The target is a cupin domain protein from Halobacteriales.

Target sequence: MYTHRSIDDVGPQEIEGIEPSLRAIGYELRPAEMRPSVWEYAAGESNNRHRQGEQEELYVVLSGRFEMEVDGETIELAEGDAVVVSPDAWRQLIAREDSRLLAVGAPNVADDGIVYEE

Starting binder sequence: VDRLLTEKEQKQVASALVAFLKEEGFTSITPESFAKAKTYKDFRKVLIEALGPEEGEDAVAFLTELMGYFQ

In silico complex, binder last:
Amino acid sequence: MYTHRSIDDVGPQEIEGIEPSLRAIGYELRPAEMRPSVWEYAAGESNNRHRQGEQEELYVVLSGRFEMEVDGETIELAEGDAVVVSPDAWRQLIAREDSRLLAVGAPNVADDGIVYEE
Amino acid sequence: VDRLLTEKEQKQVASALVAFLKEEGFTSITPESFAKAKTYKDFRKVLIEALGPEEGEDAVAFLTELMGYFQ
Repeated sequence: MYTHRSIDDVGPQEIEGIEPSLRAIGYELRPAEMRPSVWEYAAGESNNRHRQGEQEELYVVLSGRFEMEVDGETIELAEGDAVVVSPDAWRQLIAREDSRLLAVGAPNVADDGIVYEE
Repeated sequence: VDRLLTEKEQKQVASALVAFLKEEGFTSITPESFAKAKTYKDFRKVLIEALGPEEGEDAVAFLTELMGYFQ
């Protein structure tokens, strides 16, 4: 048994007041053990600074370029770069050009994100 | 993690869910349907109660992915 969707055929869904747009491939593919999604960023857009409770996350830059703040360091990610982030590492991404990001969390734990609060 | 969403975040999640549900043909659910929802579990409960277990769990799959933005 398998599911197949082209990323370009999924969304994007623009969410009022939220900078990146969501391509809900997790909803479309219905994986049992993983939580994948694709996010489309315009240049200058960023997500929330956050960490996970249990999930390890894989990020792959499908196109464009990001800077990522992770555990007090800043790294640059270009198309084709991949990074694995442990659950407890605080991370935030900022797109430096129009970009597309694959994010995959595992294990499949809903509501696992923890947003940074000052 | 059952984090309390801020008022802004709550409205963003509710708005996105209503837009998704309209595309799926469920037009009786409005942002007011989520007026008291402040956590992921609250939103999930509203979806299940409003749509029933089959359609509600389908909408919860979208909610779960949407909540990834707030991570």

Every structure described here, like every gain, loss or unchanged result, is a computed estimate rather than a measurement.

Problem: The starting binder is the first template, the design that candidates are built from and compared with. What does Q12R, in its first helix, do?

Solution: The candidate ranks about the same, so the template stays. Binder Q12 hydrogen-bonds to the backbone of target G17 and rests against target I18. Arginine keeps only the I18 contact, and binder F70 loses its own contact with I18. The glutamine's hydrogen bond therefore seems dispensable.

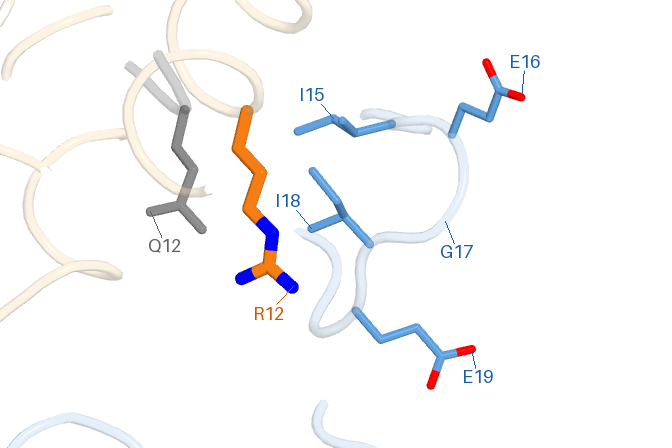
Q12R beside target G17 and I18, with the old side chain in gray, the new one in orange and target residues in blue. Only one of the repeated predictions is pictured each time, with dashes for its possible hydrogen bonds; the text counts only contacts that most of the models share.

Problem: How does the binder fare with Y40L in helix 2, plus D58E and T64V in helix 3?

Solution: Predicted affinity is lower, and the edits are dropped. In the template, Y40 lies against target A110 and D111, D58 bonds with target Y27 and R30, and T64 meets target R35 and A110. The candidate cannot be placed reliably on the target. Losing a ring, lengthening an acid or removing a hydroxyl could each be responsible.

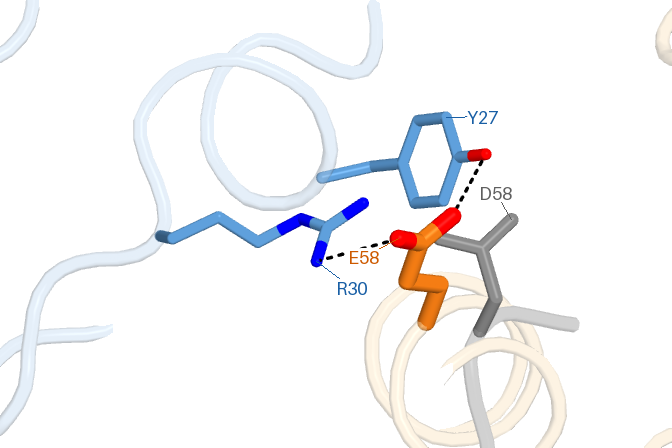
The D58E edit with target Y27 and R30.

Problem: What follows from D2H, in the loop at the binder's N-terminus?

Solution: Predicted affinity is essentially unchanged, and the template keeps D2. That aspartate sits near target D111, bringing negative charges together. Histidine removes this pairing but only grazes target D111, D112 and G113. Apparently, removing the charge is not enough by itself.

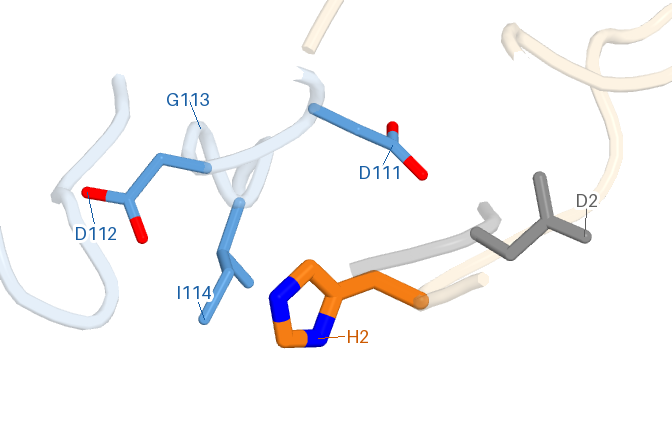
D2H alongside target D111, D112 and G113.

Problem: Does E24Q, in binder helix 1, change the ranking?

Solution: It ranks about level with the template and is not kept. Glutamate and glutamine both just brush target Y27, so exchanging the acid for an amide has little interaction to alter.

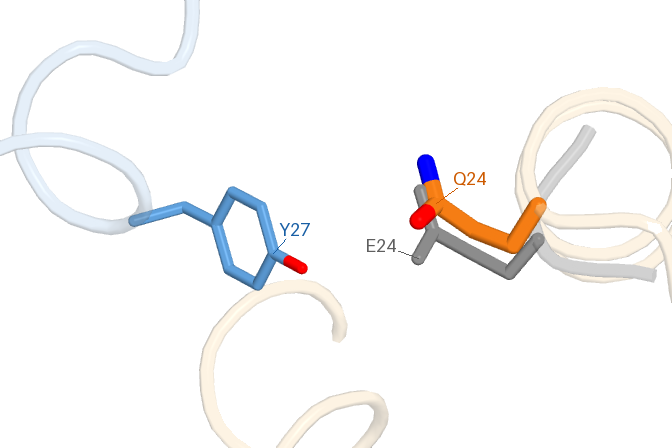
The binder's E24Q edit near target Y27.

Problem: What happens with E65V, in binder helix 3?

Solution: This candidate ranks worse and is set aside. Binder E65 fits against target L22, A24, G26 and S37, and hydrogen-bonds to the backbone of target I25, G26 and Y27. No dependable arrangement emerges with valine. Its short, branched side chain cannot form hydrogen bonds and probably lacks the reach to fill this site.

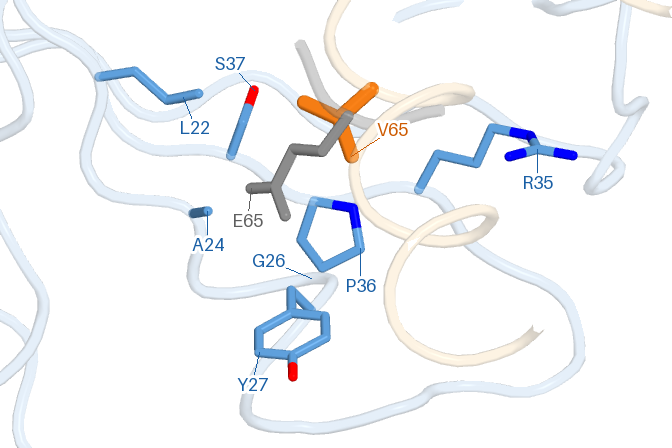
E65V among target L22, A24, G26, Y27 and S37.

Problem: How does D58W, also in helix 3, compare with the template?

Solution: Predicted affinity is lower, so D58 stays. The binder's aspartate forms a salt bridge with target R30 and both touches and hydrogen-bonds to target Y27. Tryptophan is bulky and has no charge to pair with arginine. That is a plausible cause, though the candidate's position on the target is uncertain.

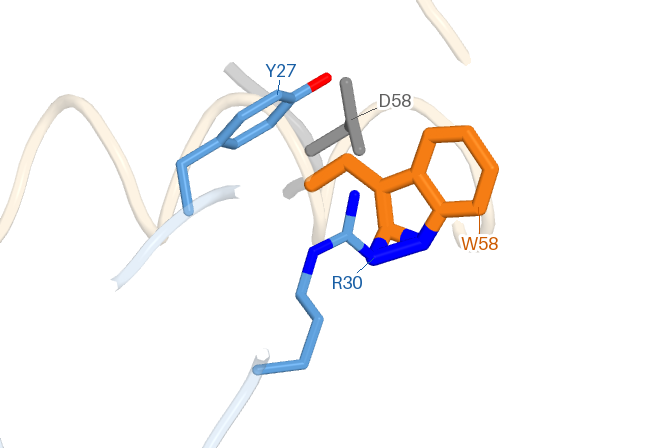
D58W with target Y27 and R30.

Problem: What is the effect of F20P, within binder helix 1?

Solution: The candidate ranks far better and becomes the template. Binder F20 leans on target Y27, whereas the proline has no lasting contact with the target. Elsewhere, binder Y69 gains contact with target S21. Proline often bends or interrupts a helix and might shift how the binder sits, but the contacts do not explain so large a gain.

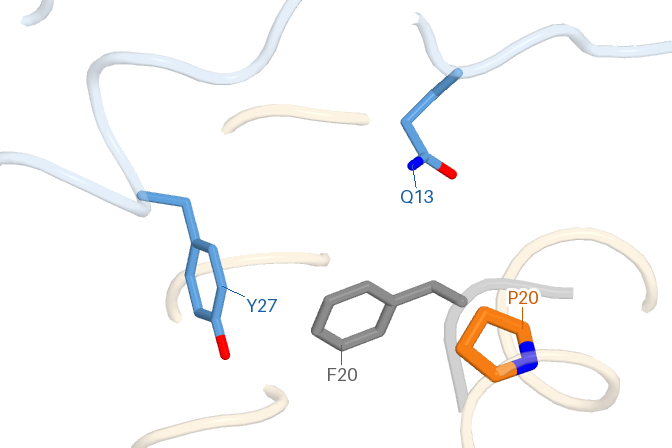
The binder's F20P edit with target Q13 and Y27.

Problem: Where does E65R, in helix 3, leave the binder?

Solution: Predicted affinity is far lower, and the edit is discarded. The template's E65 hydrogen-bonds to target S37 and to the target backbone from I25 to Y27. Arginine reverses the charge and offers hydrogen-bond donors where glutamate offers acceptors, a likely mismatch near target R30. Its own contacts cannot be assigned with confidence.

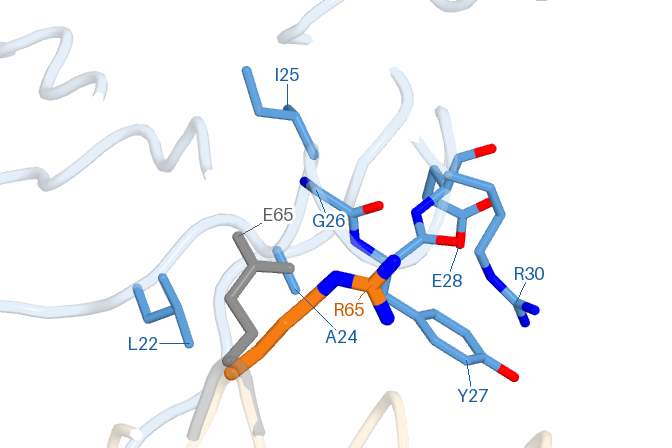
E65R laid onto the earlier design's pose, with target I25, G26, Y27 and R30.

Problem: What does D2N do in the binder's N-terminal loop?

Solution: Predicted affinity is higher, and N2 joins the template. Asparagine preserves the backbone hydrogen bond to target D111 while removing the like charge beside it. The gain comes despite binder Q71 losing its hydrogen bond to target Q52. Since histidine makes no difference on an earlier template, the benefit may depend on removing the charge while keeping aspartate's shape.

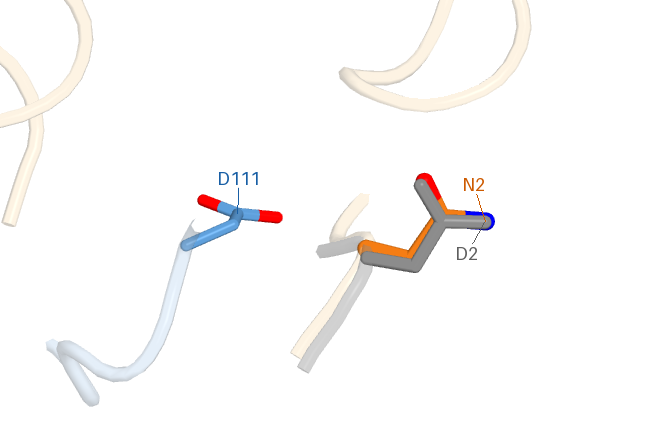
D2N next to target D111.

Problem: How does the binder respond to A16L, in helix 1?

Solution: It ranks far worse, and alanine is retained. The small methyl group of binder A16 sits against target I15. With leucine, the complex has no trustworthy placement, which suggests that there is too little room here for a larger side chain.

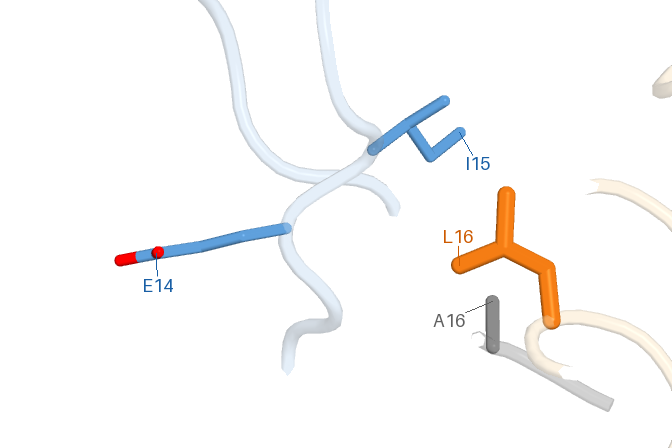
A16L beside target E14 and I15.

Problem: What comes of P31V, in the loop after binder helix 1?

Solution: Predicted affinity is much lower, so P31 remains. Neither residue holds a contact with the target, yet distant contacts vanish: binder V1 with target I114, binder N2 with target D111, and binder F70 with target I15. Proline's rigid backbone may hold the loop in a shape that positions the rest of the binder.

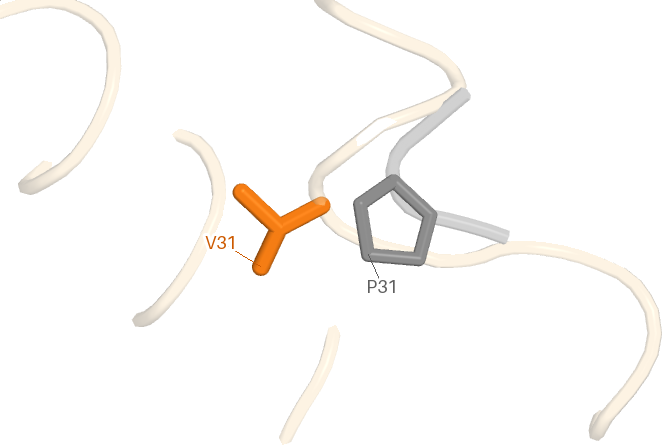
P31V, with no target residue close enough to be drawn.

Problem: How do D58F, F62V and E65T fare together in helix 3?

Solution: The candidate ranks far worse and is rejected. In the template, D58 pairs with target R30, F62 covers target Q13, A24 and Y27, and E65 bonds to the target backbone. The edits remove both acids and shrink the side chain between them, leaving no convincing model of the complex. Their individual effects cannot be separated.

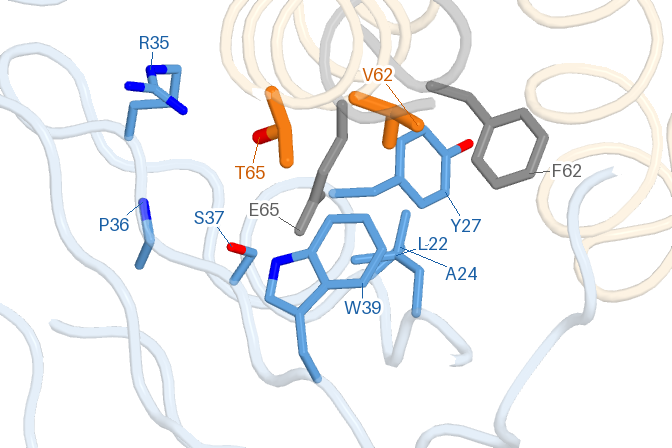
E65T and F62V with target L22, A24, Y27 and S37.

Problem: What about E55D, V60A and A61I, all in helix 3?

Solution: Predicted affinity is far lower, and the template stands. Binder E55 and V60 make no sustained contact with the target, while A61 touches target Y27. The candidate's placement is unresolved. Crowding by isoleucine is possible, but so is an effect of the other edits on the binder's own fold.

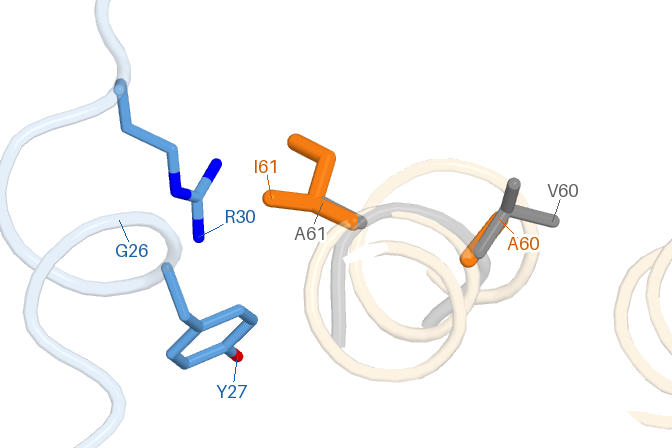
A61I and V60A with target G26, Y27 and R30.

Problem: What results from combining V1R at the N-terminus with T64Y and M67H in helix 3?

Solution: This combination ranks far worse and is left behind. Binder V1 makes backbone hydrogen bonds with target D111 and rests on target I114. Binder T64 lies against target R35 and A110, and M67 only skims target D111. The larger residues at positions 1 and 64 may fit poorly, but without a reliable structure or separate tests, the cause stays open.

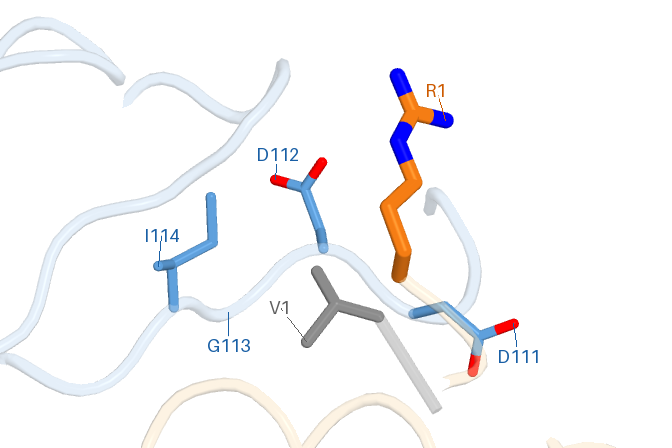
V1R near target D111, D112, G113 and I114.

Problem: How does Y69M, near the end of helix 3, affect the ranking?

Solution: It ranks better and is carried forward. Binder Y69 hydrogen-bonds to the backbone of target Q13 and L22 and contacts target I15, I18, S21, L22 and W39. Methionine gives up those bonds and nestles among target Q13, I15, I18, L22 and W39. A flexible, nonpolar chain seems to suit this largely hydrophobic patch.

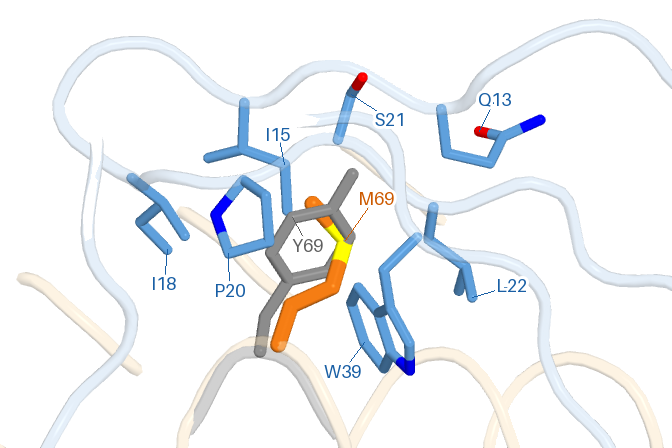
Y69M among target Q13, I15, I18, L22 and W39.

Problem: Does A50S, in binder helix 2, make a difference?

Solution: Predicted affinity holds roughly steady, and the template keeps A50. Neither alanine nor serine consistently reaches the target, so the added hydroxyl has no evident partner across the interface.

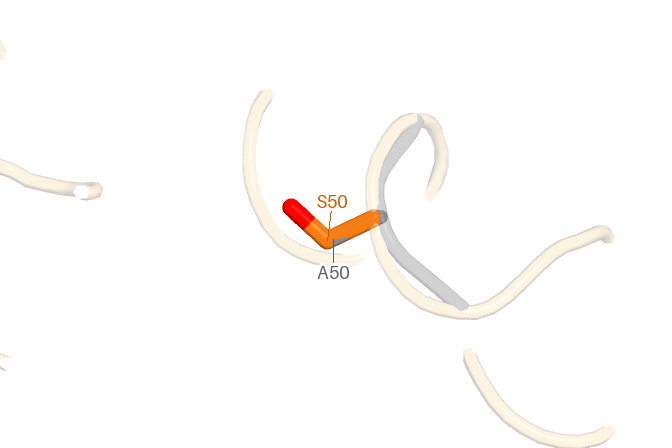
A50S, with no target residue near enough to show.

Problem: What happens when the loop edit A35S accompanies A61I and E65Q in helix 3?

Solution: The ranking hardly moves, and none is adopted. Binder position 35 stays off the interface, while I61 keeps alanine's contact with target Y27 and adds target R30. Binder Q65 still bonds to the backbone of target G26 and Y27 and adds target P36, but loses target L22, I25 and S37. Gains may offset losses. In this combination, isoleucine is tolerated at 61 and a charge is not required at 65.

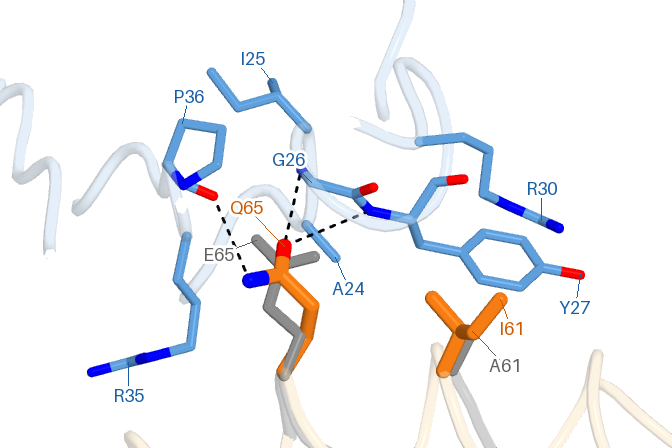
E65Q and A61I with target G26, Y27, R30 and P36.

Problem: How does N2S in the N-terminal loop fare alongside A61L and E65Q in helix 3?

Solution: The candidate ranks worse, leaving the template unchanged. Binder L61 adds contact with target R30, and Q65 bonds to the backbone of target I25, G26 and P36. Binder S2 hydrogen-bonds to target D111 in place of asparagine's backbone bond. Meanwhile, binder V1 loses its backbone-to-backbone bond with D111 and its contact with target I114. A loosened N-terminus could explain the decline, although no edit is isolated.

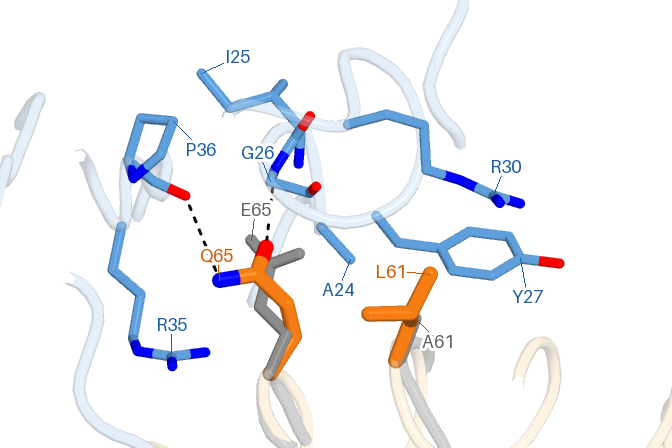
E65Q and A61L with target I25, G26, Y27, R30 and P36.

Problem: What do P20F and E24K in helix 1 do together with E65Y in helix 3?

Solution: Predicted affinity is higher, and all three enter the template. Binder positions 20 and 24, which lack steady target contacts beforehand, now engage target Y27: F20 lies against it and K24 hydrogen-bonds to it. Binder Y65 gives up glutamate's hydrogen bonds and packs against target A24, G26, Y27 and R35. Binder T64 switches from packing against target R35 to an added hydrogen bond with it. Enclosing Y27 more fully may make up for the lost bonds, but the credit belongs to the combination.

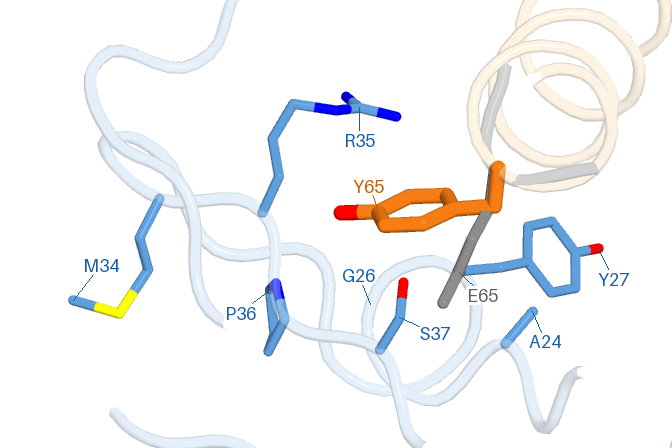
E65Y with target A24, G26, Y27 and R35.

This last template is the best design overall. It ranks far better than the start, and its interface is predicted with confidence. It carries D2N, E24K, E65Y and Y69M, with position 20 back to its original phenylalanine.

Final binder sequence: VNRLLTEKEQKQVASALVAFLKEKGFTSITPESFAKAKTYKDFRKVLIEALGPEEGEDAVAFLTYLMGMFQ

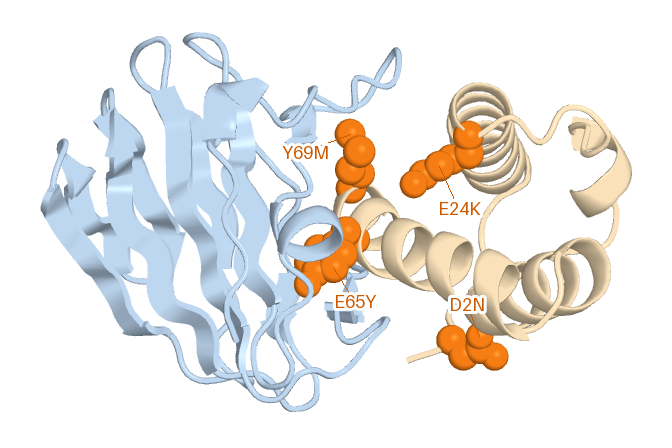
The whole final complex, with the target in pale blue, the binder in pale orange and side chains that differ from the start as orange spheres.

The predictions favor a binder whose third helix carries most of the interface. Around target Y27 and R30, they favor aspartate at binder position 58, with F62 alongside, though F62 is never edited alone. Position 65 appears to need either glutamate or glutamine bonding to the target backbone, or tyrosine packing against the site, as it does in company with binder F20 and K24. Proline at 20 is strongly favored in an earlier setting with E65, so that choice may depend on context. At position 69, methionine is preferred to tyrosine for the hydrophobic patch of target I15, I18, L22 and W39. Beside target D111, the best design keeps binder V1 and Y40 and has a neutral asparagine at position 2.

The predictions argue against valine or arginine at binder position 65, tryptophan at 58 and leucine in place of the small A16. They also favor keeping binder P31, which appears to matter despite making no steady contact with the target.